# Designing a minibinder for dephospho-CoA kinase

The target is dephospho-CoA kinase from Actinomycetota.

Target sequence: MSRRPLVIGLTGAIGVGKSSVLAAFALRGYPVLSADAVVHDLYLRASVRDQLVAQFGADVLGADGEVDRPALARRCFGDGEALAWLEGFLHPLVFDQFAAWVEQCTTTANPPALVVYESPLLFEAGQTDRFDRVLVVTAPETTRRSRLEERGQLERAADREARLWSTERREAAADDLLDNAGTHEQLQEAVDGYIARYAER

Starting binder sequence: MSTAEEVDRQFEFFADNPGYSTRSRLYSFFLLFSPDEVAEVFFELTGVPPDDPDGFADMVRYLYRRFLRRRRR

Folding the sequences together gives this model.
């Protein structure tokens, strides 16, 4: 029986080139999915649209009859009951779509050696246990950023809490690192090296 | 309403409701705003391209801290 794919959780700071890394995996034929694409797709489902209209009214729809994300955002702003409902409604659906995607990749005739899911809140939302490996994409200048962040560490306790998942902490918590410091060709080589580590074993 | 104004309205809500955890605040932003929208607001306000080491969560935390400083003035 075919081995199930390794489920790779991909994350990293803004600007490190996560989308280029994800695209490099996709170019090599590996299934990829982003959490943002999942949320986008959920808003396109008729069942989700109908529940949103039932809860918030038809004003959350655009002229095309689809969910208008800006209109939904405006309806939920400043309304704690609306936000709590939306989060409670969508959160399980996001997980279900991720789980279904993994199952789909697993039950094909030729399952891939790995699949890659990008999540911007992977650490912050406590999602590491969903993945076989957590891959953090890195870029240069982290040392200079750490010095600037250190100067800001004397701010209020709320600011201290907000920094609990610094670049250094993410890198220390990652299973794997992928450095995107260089050229497009160097990125492709890094992805090939990552794949060779796991997909050919 | 611009994305920056929408972000500020959400921050005003969280400032008025301090019982929300950091995780809940971040997830609400993720459901309502795409990472590209947050990055555009970050760049417009700071002039710093979003290739700094901070991710989506770090940009949201920075913008909220900045909002709170402005609100106190």
């Amino acid at each position: 029986m075919s081995r199930r794919p390794l489920v790779i959780g991909l994350t990293g700071a803004i600007g490190v080139g996560k989308s280029s890394v994800l695209a490099a995996f996709a170019l090599r034929g590996y299934p990829v999915l982003s959490a943002d694409a999942v949320v986008h797709d959920l808003y396109l489902r008729a069942s989700v649209r109908d529940q949103l209209v039932a809860q918030f009214g038809a004003d959350v729809l655009g002229a095309d009859g689809e969910v208008d994300r800006p209109a939904l955002a405006r309806r939920c702003f400043g309304d704690g009951e609306a936000l709590a409902w939306l989060e409670g409604f969508l959160h399980p659906l996001v997980f279900d779509q991720f789980a279904a995607w993994v199952e789909q990749c697993t039950t094909t005739a030729n399952p891939p050696a790995l699949v890659v899911y990008e999540s911007p809140l992977l650490f912050e939302a406590g999602q590491t246990d969903r993945f076989d490996r957590v891959l953090v994409v890195t870029a240069p200048e982290t040392t200079r950023r750490s010095r600037l962040e250190e100067r800001g560490q004397l701010e209020r306790a709320a600011d201290r809490e907000a920094r609990l998942w610094s670049t250094e902490r993410r890198e220390a918590a990652a299973d794997d690192l992928l450095d995107n410091a260089g050229t497009h060709e160097q990125l492709q080589e890094a992805v090939d090296g990552y794949i060779a580590r796991y997909a050919e074993r | 309403m611009s994305t920056a104004e929408e972000v500020d309205r959400q921050f005003e809500f969280f400032a008025d409701n301090p019982g929300y955890s950091t995780r809940s605040r971040l997830y609400s932003f993720f459901l309502l705003f795409s990472p590209d929208e947050v990055a555009e607001v970050f760049f417009e306000l700071t002039g710093v391209p979003p290739d700094d080491p901070d991710g989506f969560a770090d940009m949201v935390r920075y913008l909220y801290r900045r909002f709170l400083r402005r609100r106190r003035r």

All structures and binding effects here are computed predictions that experiments would need to confirm.

## Helix 1 and the edges of the interface

What happens when E6L in binder helix 1 is paired with D52A in a loop? The candidate scores above the starting design. Glu6 forms a salt bridge with target Arg74 and rests against Phe77, whereas Leu6 lies against Arg74. Binder Asp52 has no stable contact, while Ala52 grazes target Ser19, and binder Asp54 gains a salt bridge to target Lys18. Either substitution could be responsible, and both enter the working design.

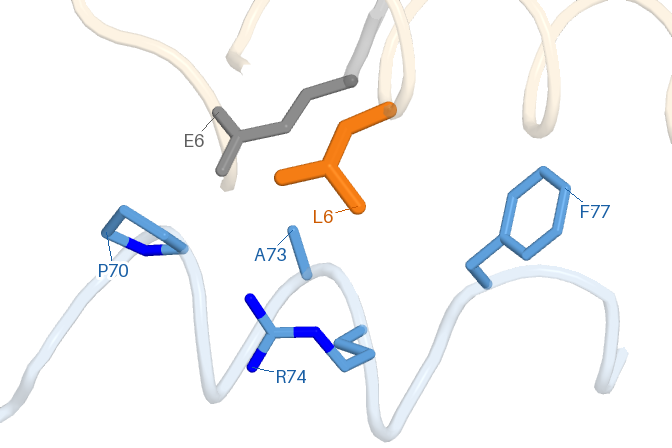
E6L beside target Pro70, Ala73, Arg74 and Phe77, with the old side chain in gray, the new one in orange and target residues in blue. In every panel, a dashed line is a polar contact in that particular model; the description keeps to bonds found in a majority of the models.

How does Y20F, which removes a hydroxyl from a binder loop, affect the model? Predicted affinity is lower. In the working design, Tyr20 only brushes target Gly80 and Leu83, yet with Phe20 the binder cannot be placed reliably. Such light contacts do not explain the loss. Tyr20 stays.

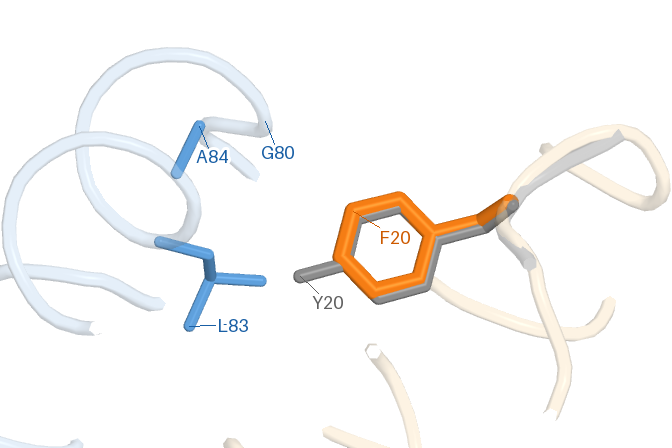
Y20F near target Gly80, Leu83 and Ala84.

What about E37N in helix 3 together with R73F at the binder's C-terminus? This candidate is predicted to bind more weakly and is set aside. Binder Glu37 just reaches target Pro70, and binder Arg73 has no lasting partner. The new complex is too uncertain to interpret, and the effects of removing the two charges cannot be separated.

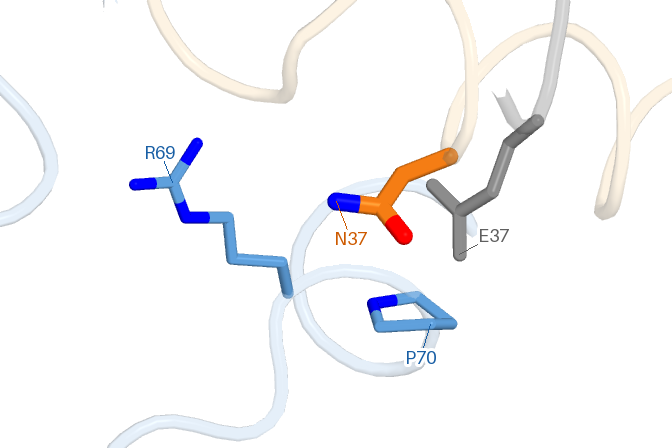
E37N with target Arg69 and Pro70.

## Helices 1 and 2 against the target's hydrophobic surface

Does a longer, more flexible side chain in helix 2, L31M, make a difference? Predicted affinity is essentially unchanged. Binder Leu31 sits against target Glu87 and Leu90, and its backbone hydrogen-bonds to target Tyr43. Met31 keeps these contacts and adds target Leu86, while binder Tyr27 trades target Glu87 for Ala125 and Gln127. The rearrangement brings no clear benefit, so the working design keeps leucine.

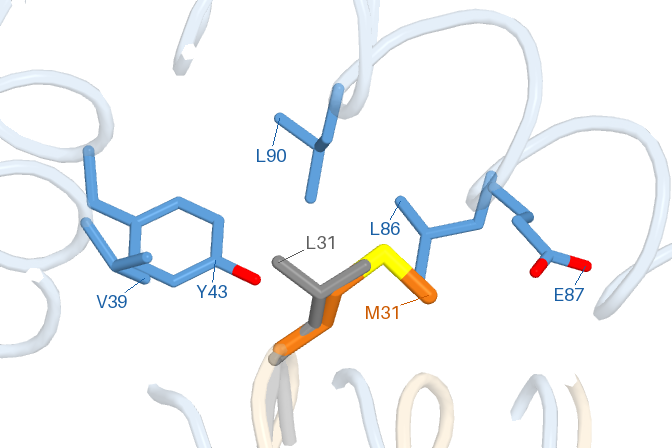
L31M among target Val39, Tyr43, Leu86, Glu87 and Leu90.

What does an aromatic ring in helix 1, Q10F, do? The candidate scores below the working design. Binder Gln10 lies against target Phe77, which might seem a natural partner for another ring, but Phe10 leaves the binding arrangement uncertain. The ring may be too bulky here, though no reliable contacts confirm that. Gln10 is retained.

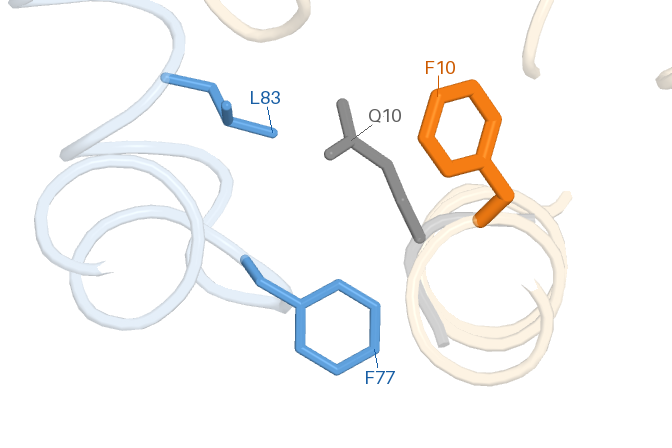
Q10F near target Phe77 and Leu83, with the candidate laid onto the earlier design's pose.

How does the helix 2 substitution L31Y fare? It is predicted to bind more tightly. Like leucine, Tyr31 contacts target Glu87 and Leu90 and bonds to Tyr43 through its backbone. It also reaches target Val39 and hydrogen-bonds to target His91. Since methionine's extra packing makes little difference, the benefit plausibly comes from a ring that fills the site and brings a polar tip to the histidine. Although binder Arg61 loses its salt bridge to target Glu124, Tyr31 joins the working design.

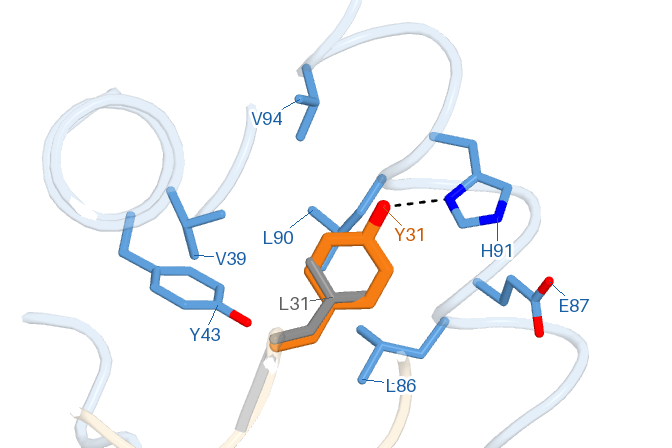
L31Y surrounded by target Val39, Tyr43, Leu86, Glu87, Leu90, His91 and Val94.

## The loop before helix 4, and helix 2

What follows from A52G, which removes a methyl group from the binder's loop? Predicted affinity is much higher. Ala52 has no persistent contact in the working design, and Gly52 only skims target Ala13 and Ala139. The larger changes lie elsewhere: the backbone of binder Gly47 bonds to target Arg151, binder Val48 meets target Arg147, and binder Tyr62 bonds to the backbone of target Gln153. Glycine permits backbone angles that alanine disfavors, which may let the loop settle against the target. Gly52 is carried forward.

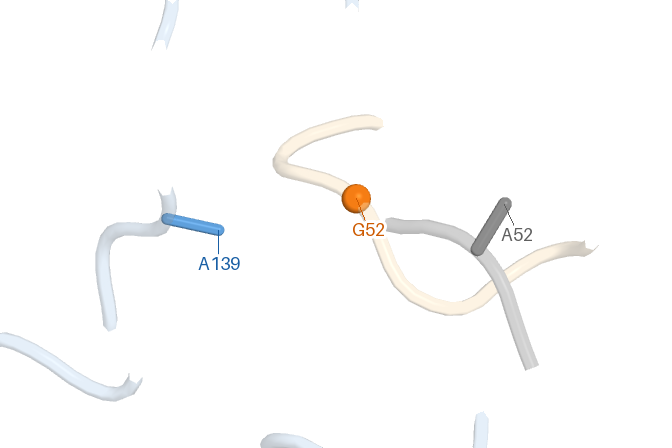
A52G near target Ala139, with the old binder laid onto the new pose.

What if Y27F in helix 2 is combined with P53V in that loop? The candidate scores far below the working design and is dropped. Phe27 preserves tyrosine's packing with target His91, Leu121 and Ala125 but lacks its hydrogen bond to Gln127. Binder Pro53 rests on target Ala139 and Arg144, whereas Val53 finds no stable partner. The missing hydroxyl, the loss of proline's rigid ring, or both could be responsible.

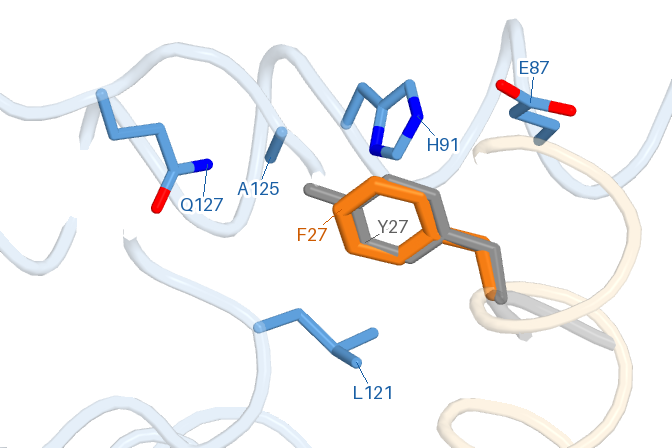
Y27F with target Glu87, His91, Leu121, Ala125 and Gln127.

## Helix 1 and the target loop around Phe77

What is the effect of adding a hydroxyl to helix 1 through F13Y? The candidate is predicted to bind much more weakly. Binder Phe13 covers target Gly78, Gly80 and Leu83. Tyr13 keeps the Gly78 contact and bonds to the Gly80 backbone but leaves Leu83, and binder Arg9 loses its bond to the backbone of target Phe77. The new hydrogen bond apparently cannot repay the disturbed fit, so Phe13 stays.

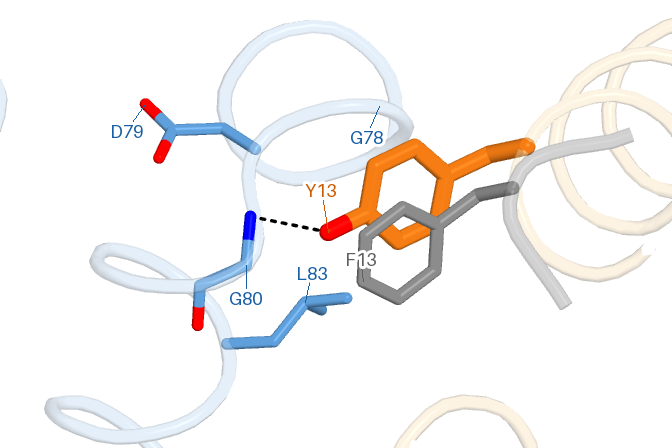
F13Y beside target Gly78, Asp79, Gly80 and Leu83.

And R9Y, a helical turn away? Predicted affinity is lower. Binder Arg9 hydrogen-bonds to the backbone of target Arg74 and Phe77, while Tyr9 instead leans on target Phe77 and Gly78. Binder Gly47 and Val48 also lose contacts with target Arg151 and Arg147, respectively. Arginine probably suits this spot because it can donate hydrogen bonds to carbonyls exposed at the end of a target helix. It is kept.

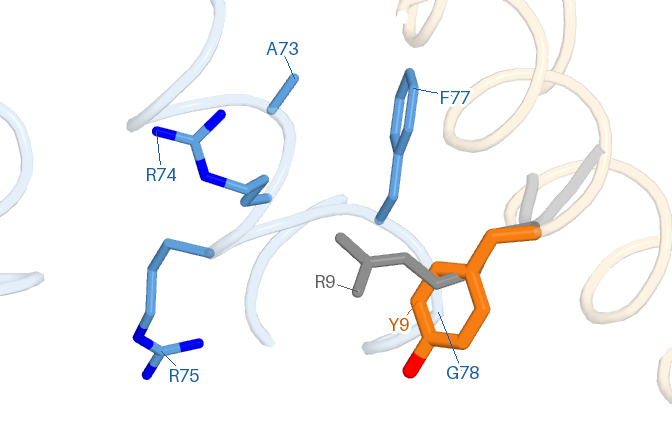
R9Y near target Ala73, Arg74, Arg75, Phe77 and Gly78.

## Helix 4 and contacts across the interface

How does R9Y behave alongside R66S in helix 4? The pair scores far below the working design, and neither is adopted. Tyr9 again replaces hydrogen bonds to the target backbone with packing against target Phe77. Binder Arg66 lightly contacts target Gln153 and Glu155, which the short Ser66 does not, and binder Phe30 loses its backbone bond to target Arg69. The drop exceeds that of R9Y alone, suggesting that R66S adds a cost in this setting.

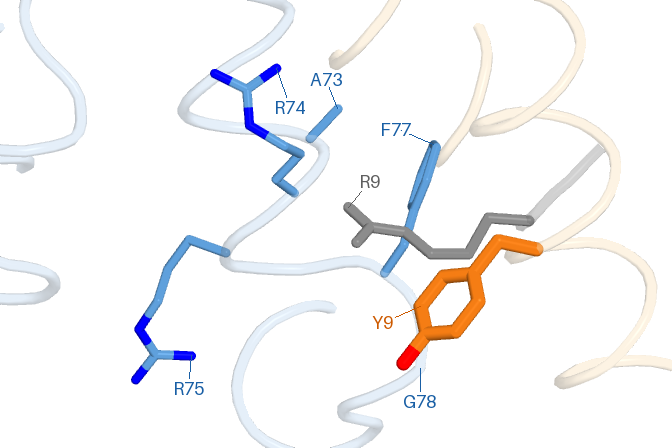
R9Y, from the pair with R66S, beside target Arg74, Phe77 and Gly78.

What does R69H do further along binder helix 4? Predicted affinity is far lower. The binder's Arg69 lies against target Glu155 and forms a salt bridge with it, while His69 makes no lasting contact. Histidine is shorter and mostly uncharged, so it likely lacks both the reach and the charge for this pairing. The arginine remains.

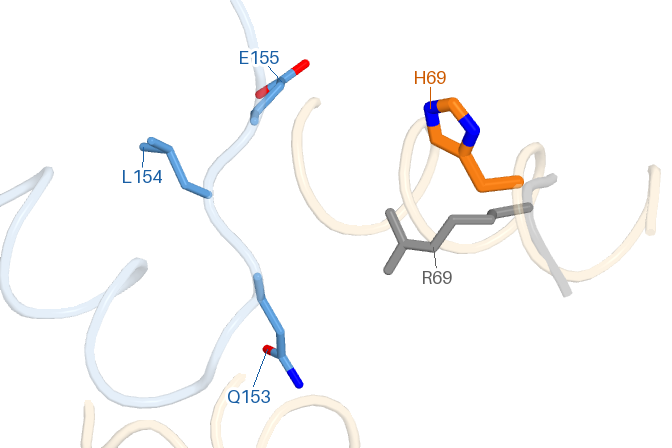
R69H with target Gln153, Leu154 and Glu155.

Where does R9Y combined with the loop substitution P53V land? It scores far below the working design and is not kept. Tyr9 contacts target Phe77 and Gly78 without arginine's hydrogen bonds, and Val53 gives up proline's contacts with target Ala139 and Arg144. Because R9Y alone costs less, Pro53 appears to contribute, perhaps by shaping the loop as well as by packing.

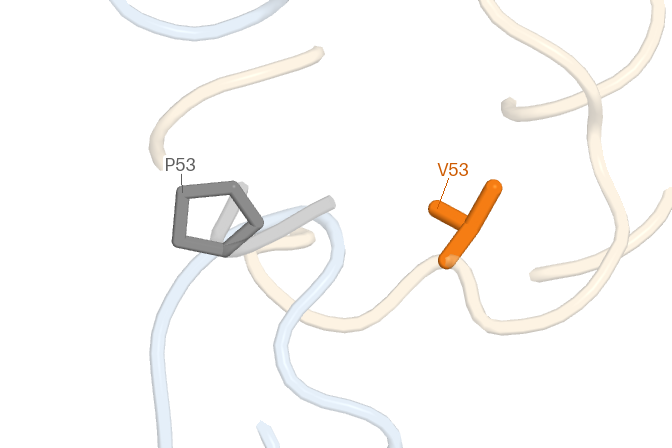
P53V with the old binder laid onto the new pose and no target residue near enough to draw.

Does R72I, near the end of binder helix 4, matter? The candidate is predicted to bind much more weakly. Neither Arg72 nor Ile72 holds a contact with the target, so direct contacts offer no explanation. The effect may be indirect: binder Gly47 loses its bond to target Arg151, binder Tyr62 switches from target Gln153 to Glu155, and binder Asp58 approaches the like-charged target Glu124. Arg72 is retained.

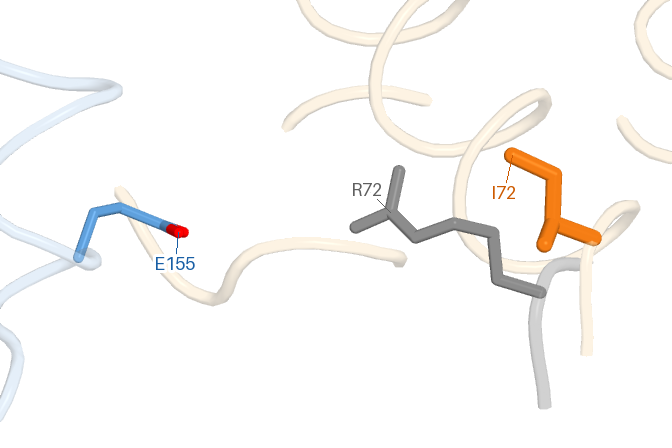
R72I shown with target Glu155.

## Aromatic positions and the turn after helix 3

What comes of F42Y in binder helix 3? Predicted affinity is much lower. Phe42 grazes target Leu148, whereas Tyr42 grazes target Arg163, and the whole binder shifts. Binder Arg9 loses its bonds to the backbone of target Arg74 and Phe77, and binder Phe30 loses its bond to target Arg69. Accommodating the hydroxyl seems to disrupt distant contacts, and Phe42 stays.

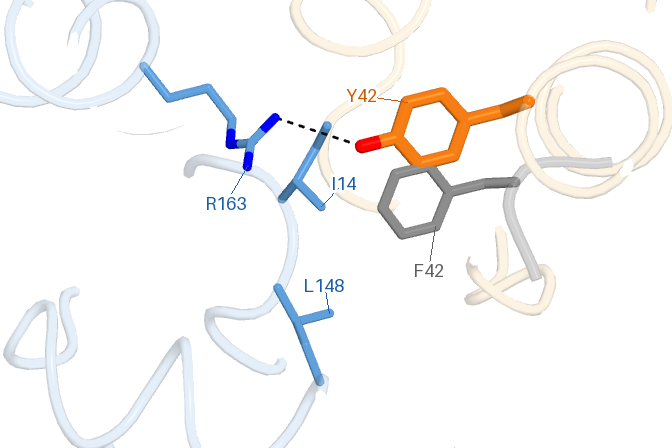
F42Y among target Ile14, Leu148 and Arg163.

How does Y62L, a smaller aliphatic side chain in helix 4, compare? It scores below the working design. Binder Tyr62 hydrogen-bonds to the backbone of target Gln153, while Leu62 has no polar tip and merely brushes target Asp159. The salt bridge from binder Arg69 to target Glu155 also disappears. Tyrosine, which is kept, may help hold this helix against the target loop.

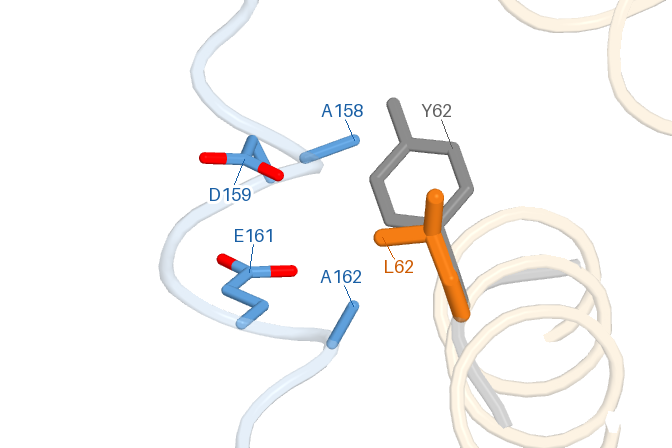
Y62L near target Ala158, Asp159, Glu161 and Ala162, with the old binder laid onto the new pose.

What results when R9Y in helix 1 meets Y27F in helix 2? The candidate is predicted to bind far more weakly and is discarded. Tyr9 rests on target Phe77, and Phe27 still contacts target His91, Leu121 and Ala125, but both positions lose their hydrogen bonds. The penalty is larger than for R9Y alone, which suggests that the bond from binder Tyr27 to target Gln127 is useful.

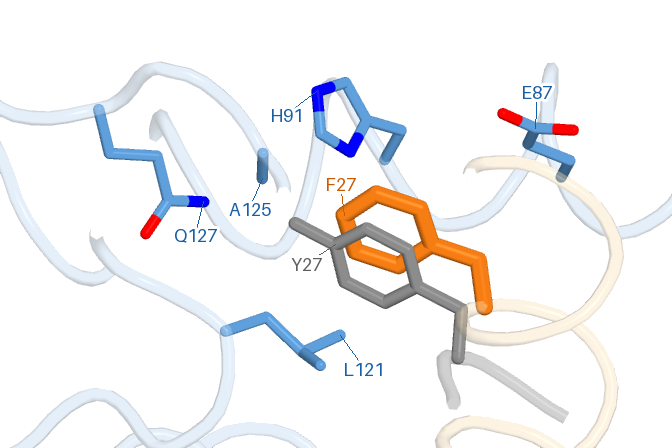
Y27F, from the pair with R9Y, beside target His91, Leu121, Ala125 and Gln127.

What happens when G47Y puts a ring just after binder helix 3? This candidate scores far below the working design. The Gly47 backbone bonds to target Arg151, whereas Tyr47 has no stable contact, and binder Arg9 also loses its bonds to the target backbone. The turn may need a conformation that glycine adopts more easily, so Gly47 remains.

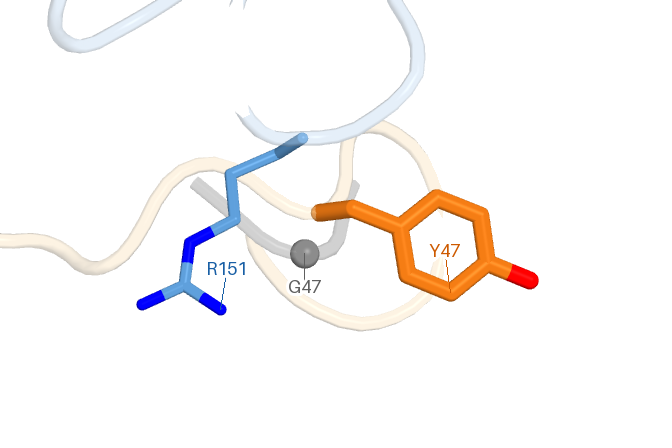
G47Y shown with target Arg151.

## The whole interface

The best design overall is the one produced by A52G. Relative to the start it carries E6L, L31Y and D52G, its predicted affinity is much higher, and its interface is modelled with confidence.

Final binder sequence: MSTAELVDRQFEFFADNPGYSTRSRLYSFFYLFSPDEVAEVFFELTGVPPDGPDGFADMVRYLYRRFLRRRRR

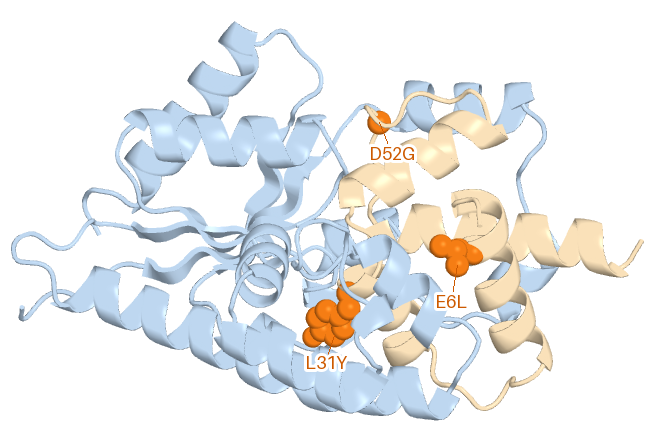
The final complex, with the target in pale blue, the binder in pale orange and side chains that differ from the start as orange spheres.

The predictions favor a hydrophobic helix 2 with well-placed polar tips. Binder Phe30 lies against target Val39, Pro120 and Leu121, flanked by packing from binder Leu26 and Leu32, though none of these positions is varied. Tyrosine is favored at binder positions 27 and 31, where it combines packing with hydrogen bonds to target Gln127 and His91, respectively. On helix 1, the preferred residues around the target's Phe77 loop are the hydrogen-bonding Arg9 and Gln10 and the nonpolar Phe13.

In the binder loop before helix 4, the models favor glycine at 47 and 52 and probably proline at 53. This arrangement lets binder Asp51 and Asp54 pair with target Arg147 and Arg144. On helix 4, they favor Tyr62 for its bond to target Gln153 and a long, positive side chain at 69 for target Glu155.

The predictions argue against exchanging these polar contacts for packing alone, adding hydroxyls to binder Phe13 or Phe42, and placing bulk at position 47. They also discourage treating residues with little or no target contact, such as binder Tyr20 and Arg72, as free to change.